# Mutational analysis of a minibinder against a STAS domain-containing protein

The surface covered by the binder lay across strands, helices and loops of the target, a STAS domain-containing protein from Hymenobacter. All structures were computed, and the binding outcomes rested on assessments of those predicted interfaces rather than on measurements.

Target sequence: MASMLDVYREILPDSYLLILTDVPNAPENEVLRRALHRAGTSGKASVWVDCSQLPKLPAAALQLLGAYYETLQHRHIHLVLCHLTDELREAIEALPGTQRPPVVATLLEAACYCRSQRGGVRRTTAIAA

Starting minibinder, 63 residues: SLREKVEEQTKKELRERGEDPSDFDIEISEAPLSDDEILFLAVASKKGSKPHRIVFIFVIKLN

Co-folded model of the target and the binder:
Amino acid sequence: MASMLDVYREILPDSYLLILTDVPNAPENEVLRRALHRAGTSGKASVWVDCSQLPKLPAAALQLLGAYYETLQHRHIHLVLCHLTDELREAIEALPGTQRPPVVATLLEAACYCRSQRGGVRRTTAIAA
Amino acid sequence: SLREKVEEQTKKELRERGEDPSDFDIEISEAPLSDDEILFLAVASKKGSKPHRIVFIFVIKLN
Repeated sequence: MASMLDVYREILPDSYLLILTDVPNAPENEVLRRALHRAGTSGKASVWVDCSQLPKLPAAALQLLGAYYETLQHRHIHLVLCHLTDELREAIEALPGTQRPPVVATLLEAACYCRSQRGGVRRTTAIAA
Repeated sequence: SLREKVEEQTKKELRERGEDPSDFDIEISEAPLSDDEILFLAVASKKGSKPHRIVFIFVIKLN
């Protein structure tokens, strides 16, 4: 089976979720680039990148994430990564400071992080306590 | 429980998207958001080989 070159998306009320799988190791990673572009132009206050399905993050994808984080910062859009292995976390931490997105452990922490920064993601269901 | 109510609402919303909840493993986690709010995260992962996930966020106010 050929390598899966997929970026799955889930659109939330205040956030755009990208789920990365088998990201290609190439400077021309059009799938990821297009997904990031759509996320950044979606009108959402934050972009969450779920890395739980990634055994490796190619250098080209790492550079692309760093560059796009810097662009989104200028536009006051949060980009946060989650579910990174220790190796991937170290790779992110090695990026230049302006290109180093915040890293949290889980999607739950991404949701909490973004709400603390911007007044949060809200989908309210009235469930009696 | 609140978790059970969140799970049932997750299944309802999956059906509204045209999905069958029995095709999914639903994982629910929670964190306090403020003094009177709890954030629930429901992650529905399709059974099988697809890495597809559907995510729901519920903020429940305690009064």

The target's strands presented Tyr8, Glu10, Leu12, Leu17, Ile19 and Trp48, a helical segment contributed Leu107, Leu108, Ala111 and Arg115, and the C-terminal tail supplied Ile127. The binder met this surface with a helix, three strands and a loop. In each trial, a script introduced mutations into the template, meaning the best design so far, which was initially the starting minibinder.

## Trial 1: p.Ile54Asn

Ile54, in the binder's third strand, only grazed target Glu10. Applied to this binder, p.Ile54Asn yielded looser predicted binding, and the template was retained. The variant could not be placed reliably. So marginal a contact hardly explained the loss, although asparagine may have supported the strand less well than β-branched isoleucine.

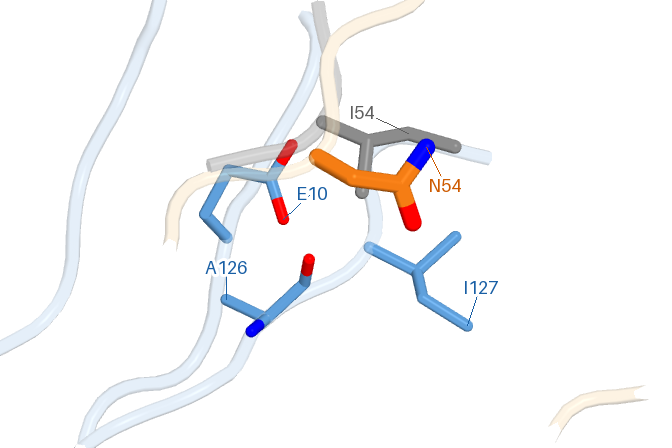
The p.Ile54Asn site, with the old side chain in gray, the new one in orange and target Glu10, Ala126 and Ile127 in blue. In every panel, a dashed line is a polar contact in that particular model; the discussion ignores those that don't recur across predictions.

## Trial 2: p.Gly48Asp

Gly48 lay in a binder loop without persistent target contact. The model indicated that p.Gly48Asp left the interface about as strong as before, and the mutation was not adopted. The aspartate likewise found no partner, probably explaining its neutrality, although binder Val59 gained a backbone hydrogen bond with target Thr125.

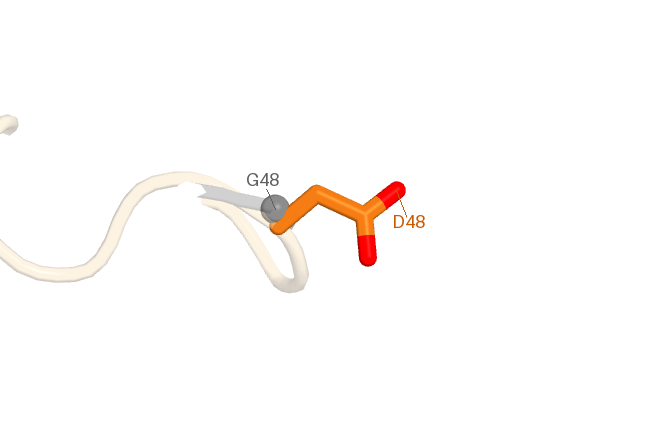
The p.Gly48Asp site, with no target residue near enough to be drawn.

## Trial 3: p.Lys5Val/p.Val6Trp/p.Leu41His

In the binder's helix, Lys5 rested on target Ile127 and hydrogen-bonded to the backbone of target Ala128, while Val6 brushed the same isoleucine. Second-strand Leu41 lay against target Leu107 and Leu108. The variant's predicted binding fell far below the template's, and it was discarded. No dependable pose emerged. A polar histidine facing two leucines was a plausible cause, but its effect was not isolated.

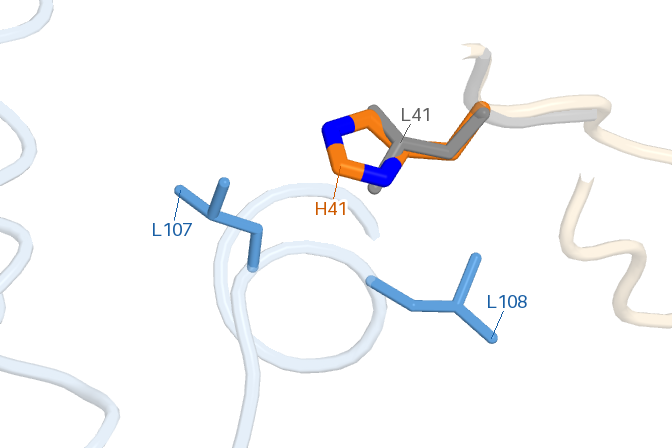
The p.Leu41His site beside target Leu107 and Leu108, with the variant superimposed on the earlier pose.

## Trial 4: p.Glu37Val

Glu37, in the binder's second strand, formed a salt bridge with target Arg122. With p.Glu37Val, the binder's predicted hold loosened, so glutamate was kept. The binding geometry became uncertain, perhaps because valine offered no complementary charge to this arginine-rich part of the target.

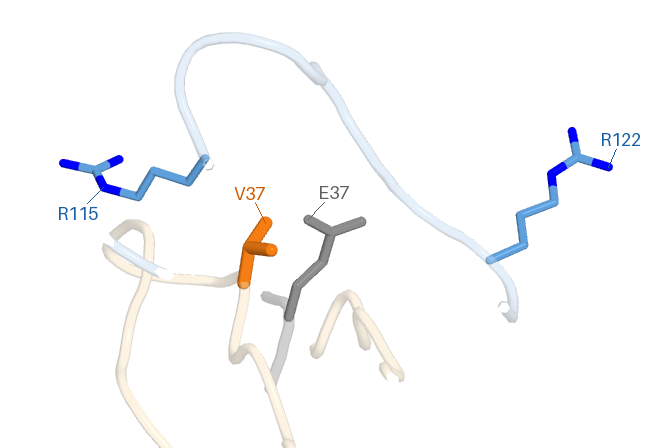
The p.Glu37Val site with target Arg115 and Arg122.

## Trial 5: p.Arg53Thr

The binder's loop residue Arg53 contacted target Ile19, paired with target Asp50 and hydrogen-bonded to target Ser52. Introducing p.Arg53Thr yielded a binder predicted to be looser, which was set aside. Its contacts were unresolved, but threonine presumably lacked the reach to replace arginine.

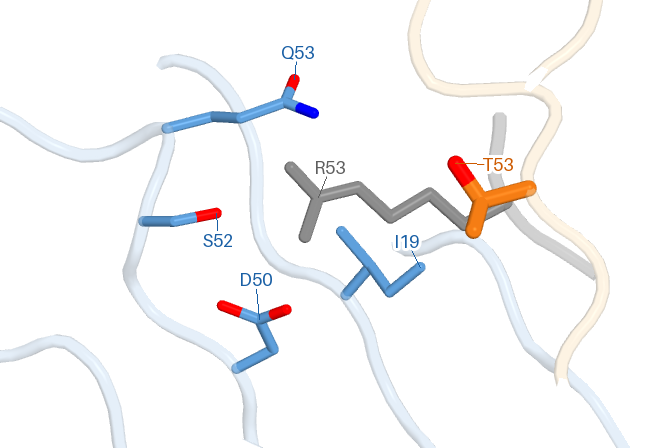
The p.Arg53Thr site with target Ile19, Asp50, Ser52 and Gln53.

## Trial 6: p.Arg17Asp/p.Glu30Tyr/p.His52Leu

On the binder, helical Arg17 formed a salt bridge with target Glu10, first-strand Glu30 skimmed target Leu108, and loop residue His52 leaned on target Tyr8. According to the model, the three mutations weakened the interface, and none was retained. No pose was well supported. Aspartate may have repelled target Glu10, although the other changes could also have contributed.

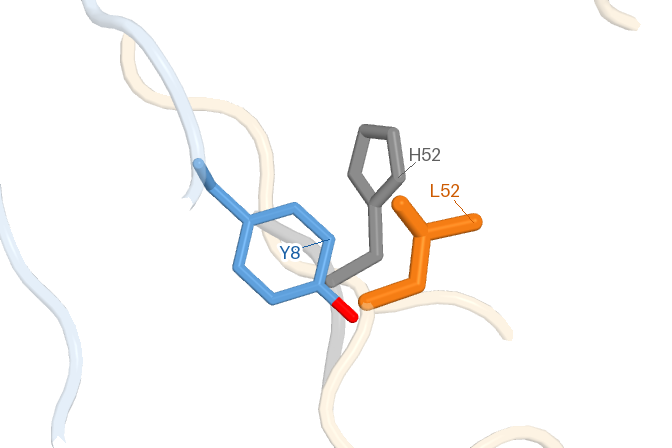
The p.His52Leu site with target Tyr8.

## Trial 7: p.Gln9Tyr/p.Leu39Glu/p.Arg53Tyr

Gln9 in the binder's helix had no regular partner, second-strand Leu39 covered target Ala111, and Arg53 engaged target Ile19, Asp50 and Ser52. In predicted binding, this variant greatly underperformed the template and was dropped. Its placement was uncertain. A charge at a nonpolar contact and the removal of arginine were both possible causes.

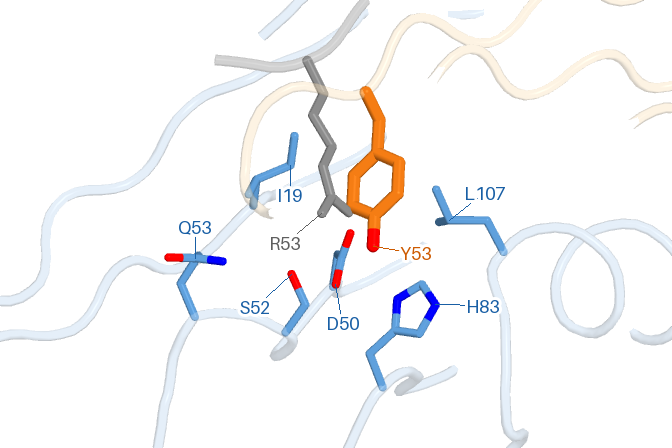
The p.Arg53Tyr site with target residues including Ile19, Asp50 and Ser52.

## Trial 8: p.Val55Lys

Val55, in the binder's third strand, nestled against target Leu12 and Leu17. With p.Val55Lys, the computed hold loosened sharply, and valine was kept. No reliable complex was obtained, probably because a long, charged side chain was poorly accommodated against these leucines.

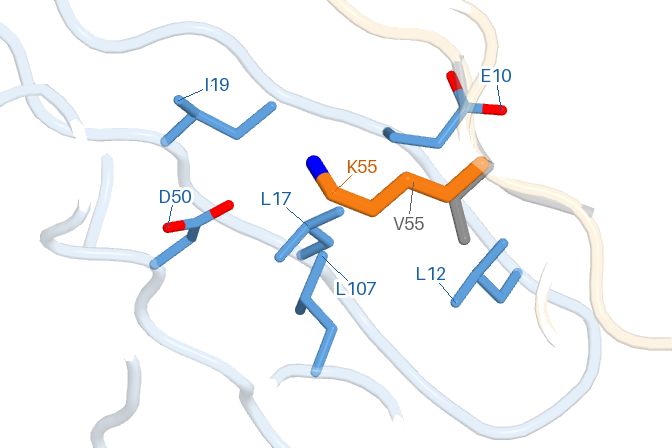
The p.Val55Lys variant laid onto the earlier pose, near target residues including Glu10, Leu12 and Leu17.

## Trial 9: p.Pro32Lys

Pro32, in the binder's first strand, made no lasting target contact. Applied to the template, p.Pro32Lys yielded a tighter predicted binder, which became the new template. Lys32 had no steady partner either, but binder Glu37 gained a salt bridge with target Arg115. The benefit was presumably indirect, since replacing proline restores a backbone NH and may have let the strand settle differently.

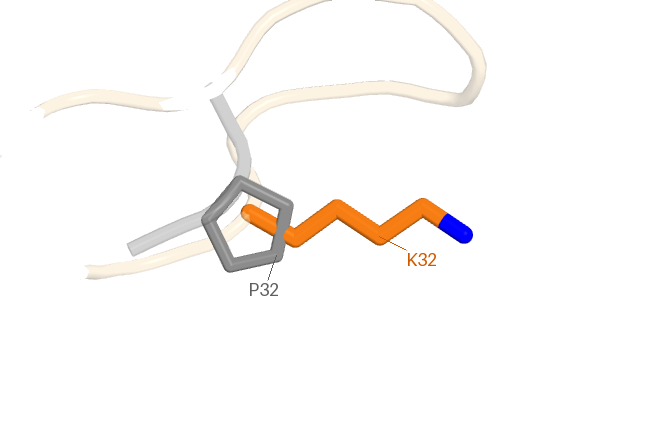
The p.Pro32Lys site, with no target residue within drawing distance.

## Trial 10: p.Arg17Lys

Binder Arg17 still paired with target Glu10. Modelling suggested that p.Arg17Lys weakened the interface, so arginine remained. Lysine made no consistent contact, binder Gln9 lost the packing it now had on target Ile127, and binder Val55 lost a backbone hydrogen bond to target Glu10. Positive charge alone seemed insufficient without arginine's longer reach and broad guanidinium group.

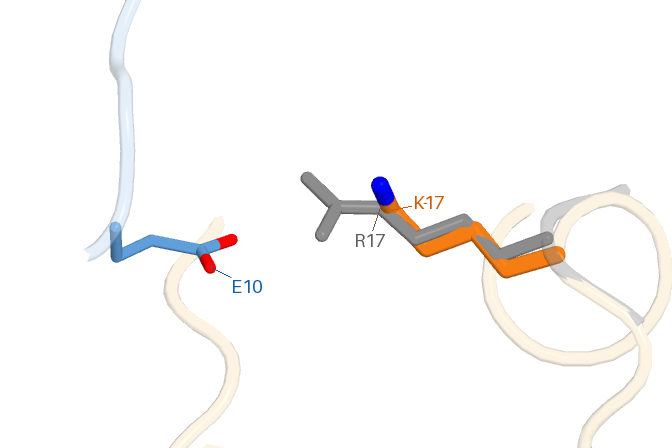
The p.Arg17Lys site with target Glu10.

## Trial 11: p.Glu13Arg/p.Leu39Met/p.Leu41Met

Glu13 in the binder's helix scarcely reached target Thr125, while Leu39 contacted target Ala111 and Leu41 contacted target Leu107 and Leu108. The variant's predicted binding outperformed the template's, and all three mutations were carried forward.

Arg13 had no stable contact, Met39 spanned target Leu108 and Ala111, and Met41 retained both leucine partners. Binder Ile57 gained target Leu12, whereas binder Gln9, Val55 and Phe58 lost packing on target Ile127, Leu17 and Thr125, respectively. Flexible methionines may have fitted the helical surface better, but no mutation could be credited individually.

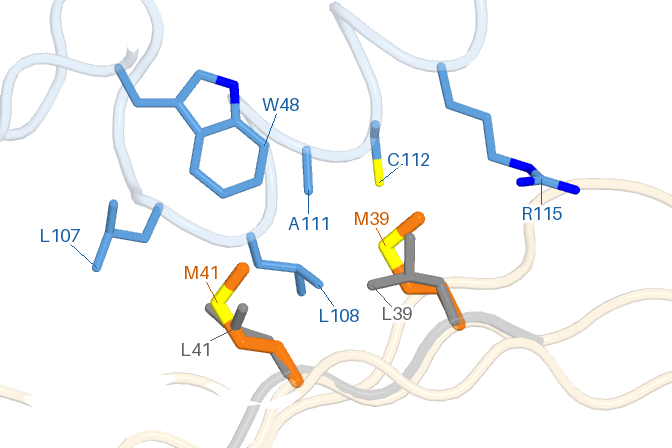
The p.Leu39Met/p.Leu41Met sites with target Trp48, Leu107, Leu108, Ala111, Cys112 and Arg115.

## Trial 12: p.Glu30His/p.Met39Arg/p.Arg53Lys

On the binder, Glu30 lightly touched target Leu108, Met39 covered target Leu108 and Ala111, and Arg53 met target Ile19, Asp50 and Ser52. With these mutations, the predicted hold loosened greatly, and the template stood. The pose was unresolved. Arg39 would have brought charge onto a nonpolar patch near target Arg115, possibly compounding the shortening at binder position 53.

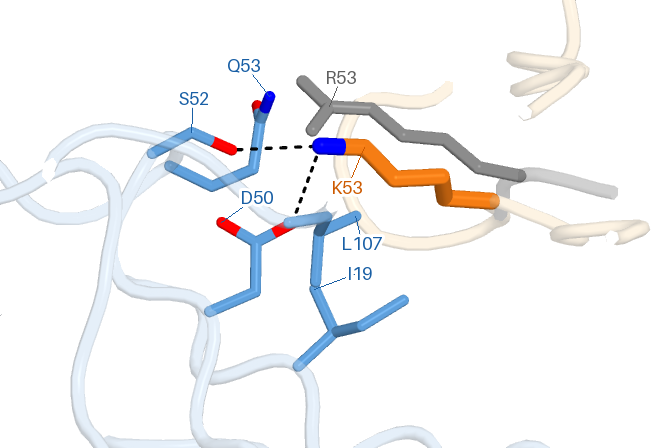
The p.Arg53Lys site with target residues including Ile19, Asp50 and Ser52.

## Trial 13: p.Met39Tyr/p.Met41Val/p.His52Phe

The two binder methionines together covered target Leu107, Leu108 and Ala111, and His52 adjoined target Tyr8. Replacing all three yielded a far looser binder in the prediction, and it was rejected. No trustworthy arrangement was found. A rigid tyrosine beside a short valine may have matched the helix poorly, although phenylalanine's part remained unknown.

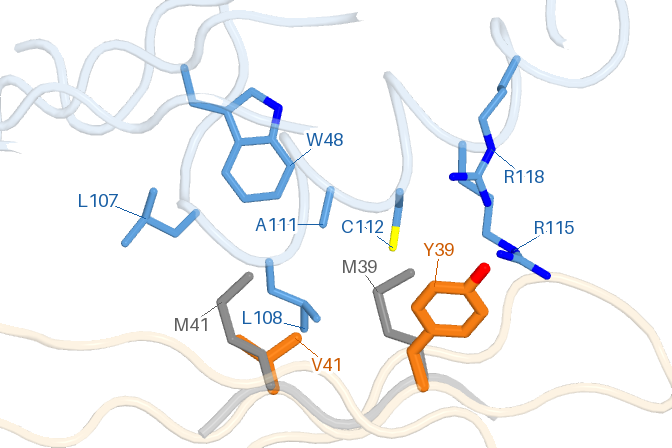
The p.Met39Tyr/p.Met41Val sites, superimposed on the earlier pose, with target residues including Leu107, Leu108, Ala111 and Arg115.

## Trial 14: p.Ser29Val/p.Pro51Trp/p.Val55Asn

Ser29 in the binder's first strand grazed target Leu108, and loop residue Pro51 sat against target Tyr8 and Thr21. Binder Val55 contacted target Leu12 and Glu10, with a backbone hydrogen bond to the latter. The model indicated a severely weakened interface, and the variant was discarded. Its contacts could not be assigned. Tryptophan's bulk and asparagine's polarity could each have disrupted close packing.

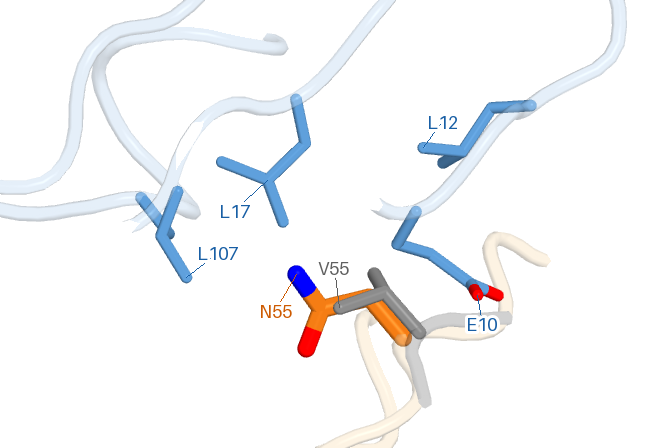
The p.Val55Asn site, laid onto the earlier pose, with target Glu10, Leu12, Leu17 and Leu107.

## Trial 15: p.Arg17Asn/p.Glu37Trp/p.Val55Lys

Binder Arg17 and Glu37 formed salt bridges with target Glu10 and Arg115, respectively, while Val55 lay against target Glu10 and Leu12. The variant's computed binding fell far short of the template's, and it was not kept. It adopted no reliable pose. Lys55 had been highly unfavorable alone and may have sufficed here, although both ion pairs were also removed.

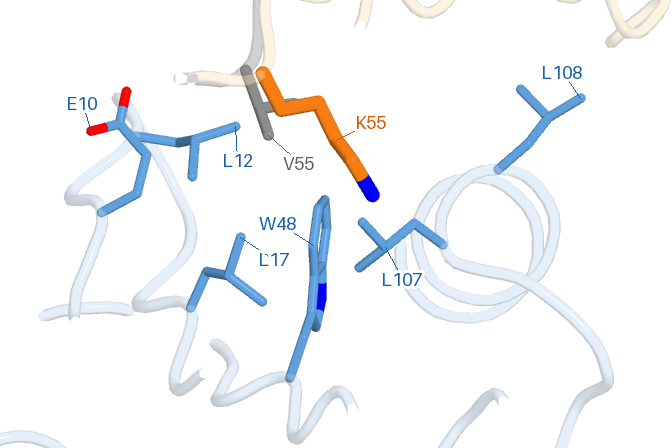
The p.Val55Lys site, overlaid on the earlier pose, with target residues including Glu10, Leu12, Leu17 and Trp48.

## Trial 16: p.His52Tyr

Binder His52 rested against target Tyr8. With p.His52Tyr, the modelled hold loosened, and the template was unchanged. The new tyrosine made no persistent contact, suggesting that the loop, in this sequence background, did not position the larger ring well.

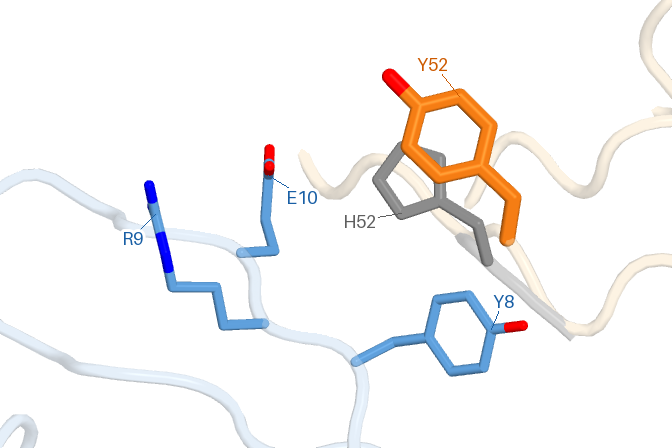
The p.His52Tyr site with target Tyr8, Arg9 and Glu10.

## Trial 17: p.His52Tyr/p.Ile54Arg/p.Lys61Ser

Binder His52 contacted target Tyr8; in the third strand, Ile54 brushed target Glu10 and Lys61 had no regular partner. Together, the mutations yielded a looser predicted binder and were not adopted. Arg54 formed a salt bridge with target Glu10, but Tyr52 and Ser61 lacked steady contacts, and binder Arg53 lost its hydrogen bond to target Ser52. The added ion pair apparently did not offset the other changes.

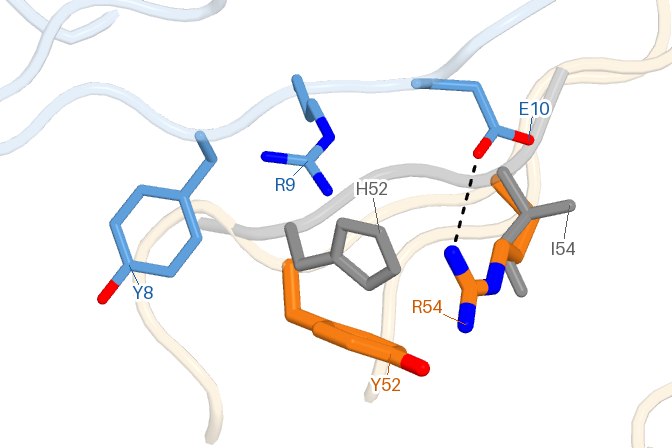
The p.His52Tyr/p.Ile54Arg sites with target Tyr8, Arg9 and Glu10.

## Trial 18: p.Lys5Glu/p.Glu19Tyr/p.Met41Leu

In this template, neither helical Lys5 nor loop residue Glu19 consistently touched the target, whereas Met41 met target Leu107 and Leu108. The model indicated that the combination weakened the interface, and it was set aside. Glu5 and Tyr19 found no partners and Leu41 kept both, but binder Ile57 lost target Leu12. That contact had appeared alongside Met41, suggesting, without proving, that methionine supported neighboring packing.

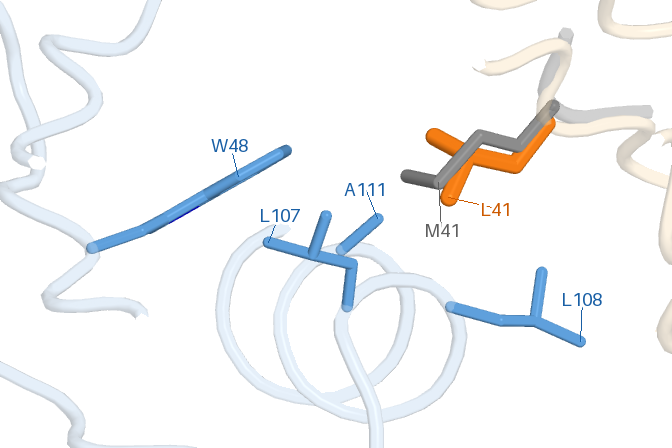
The p.Met41Leu site with target Trp48, Leu107, Leu108 and Ala111.

## Trial 19: p.Glu27Asp/p.Lys46Pro/p.His52Tyr

Glu27 and Lys46, in the binder's first and second strands, had no sustained target contacts, while His52 lay against target Tyr8. The variant outperformed the template in predicted binding and replaced it.

Asp27 and Pro46 made no steady contacts, but Tyr52 now packed against target Tyr8. Because tyrosine alone had been unfavorable, one or both accompanying mutations probably helped, perhaps through proline restraining the adjacent loop. Binder Glu37 lost its bridge to target Arg115, and binder Arg53 its polar links to target Asp50 and Ser52, so the contacts did not readily explain the gain.

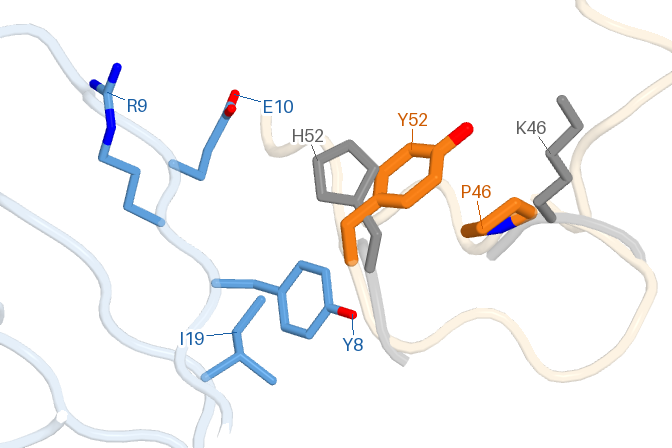
The p.Lys46Pro/p.His52Tyr sites with target Tyr8, Arg9, Glu10 and Ile19.

## The resulting design and the target's preferences

The best design was p.Glu13Arg/p.Glu27Asp/p.Pro32Lys/p.Leu39Met/p.Leu41Met/p.Lys46Pro/p.His52Tyr. Its predicted binding was far better than that of the starting minibinder, and its interface was modelled with confidence.

Final sequence: SLREKVEEQTKKRLRERGEDPSDFDIDISEAKLSDDEIMFMAVASPKGSKPYRIVFIFVIKLN

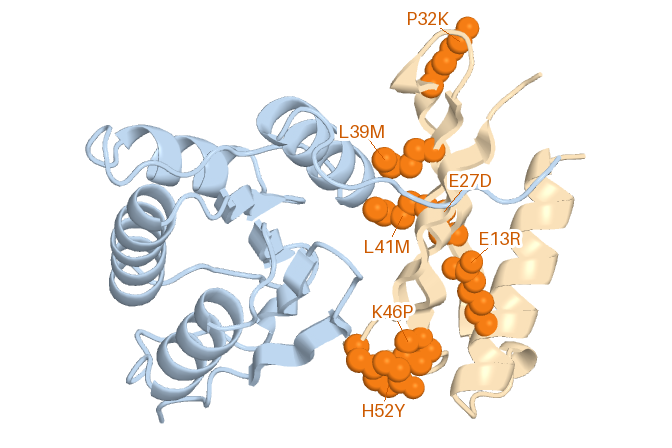
The final complex, with the target in pale blue, the binder in pale orange and side chains differing from the start as orange spheres.

The predictions favored a nonpolar center built on the binder's strands. Met39 covered target Ala111, Cys112 and Arg115, Met41 met target Trp48, Leu107 and Leu108, and Ala31 adjoined target Leu108. Compact Val55 packed against target Glu10 and Leu12 and made a backbone hydrogen bond to the former, while Ile57 bridged target Leu12 and Trp48. Flexible hydrophobic side chains thus appeared suited to binder positions 39 and 41, and a small hydrophobic one to position 55.

Around this center, the predictions favored arginine at binder position 17, paired with target Glu10, and at position 53, where packing on target Ile19 outlasted the polar contacts. Binder Pro51 and Tyr52 covered target Tyr8, although tyrosine was favored only alongside Asp27 and Pro46. Binder Gln9, Phe58 and Val59 contacted the target's tail, and lysine was preferred to proline at binder position 32 despite lacking a direct partner.

The predictions argued against p.Arg17Lys, p.Glu37Val, p.Arg53Thr and p.Ile54Asn, each unfavorable alone. Above all, they favored keeping charged or polar side chains away from binder positions 39, 41 and 55: every variant carrying one suffered a large predicted loss, although only at position 55 was that effect isolated.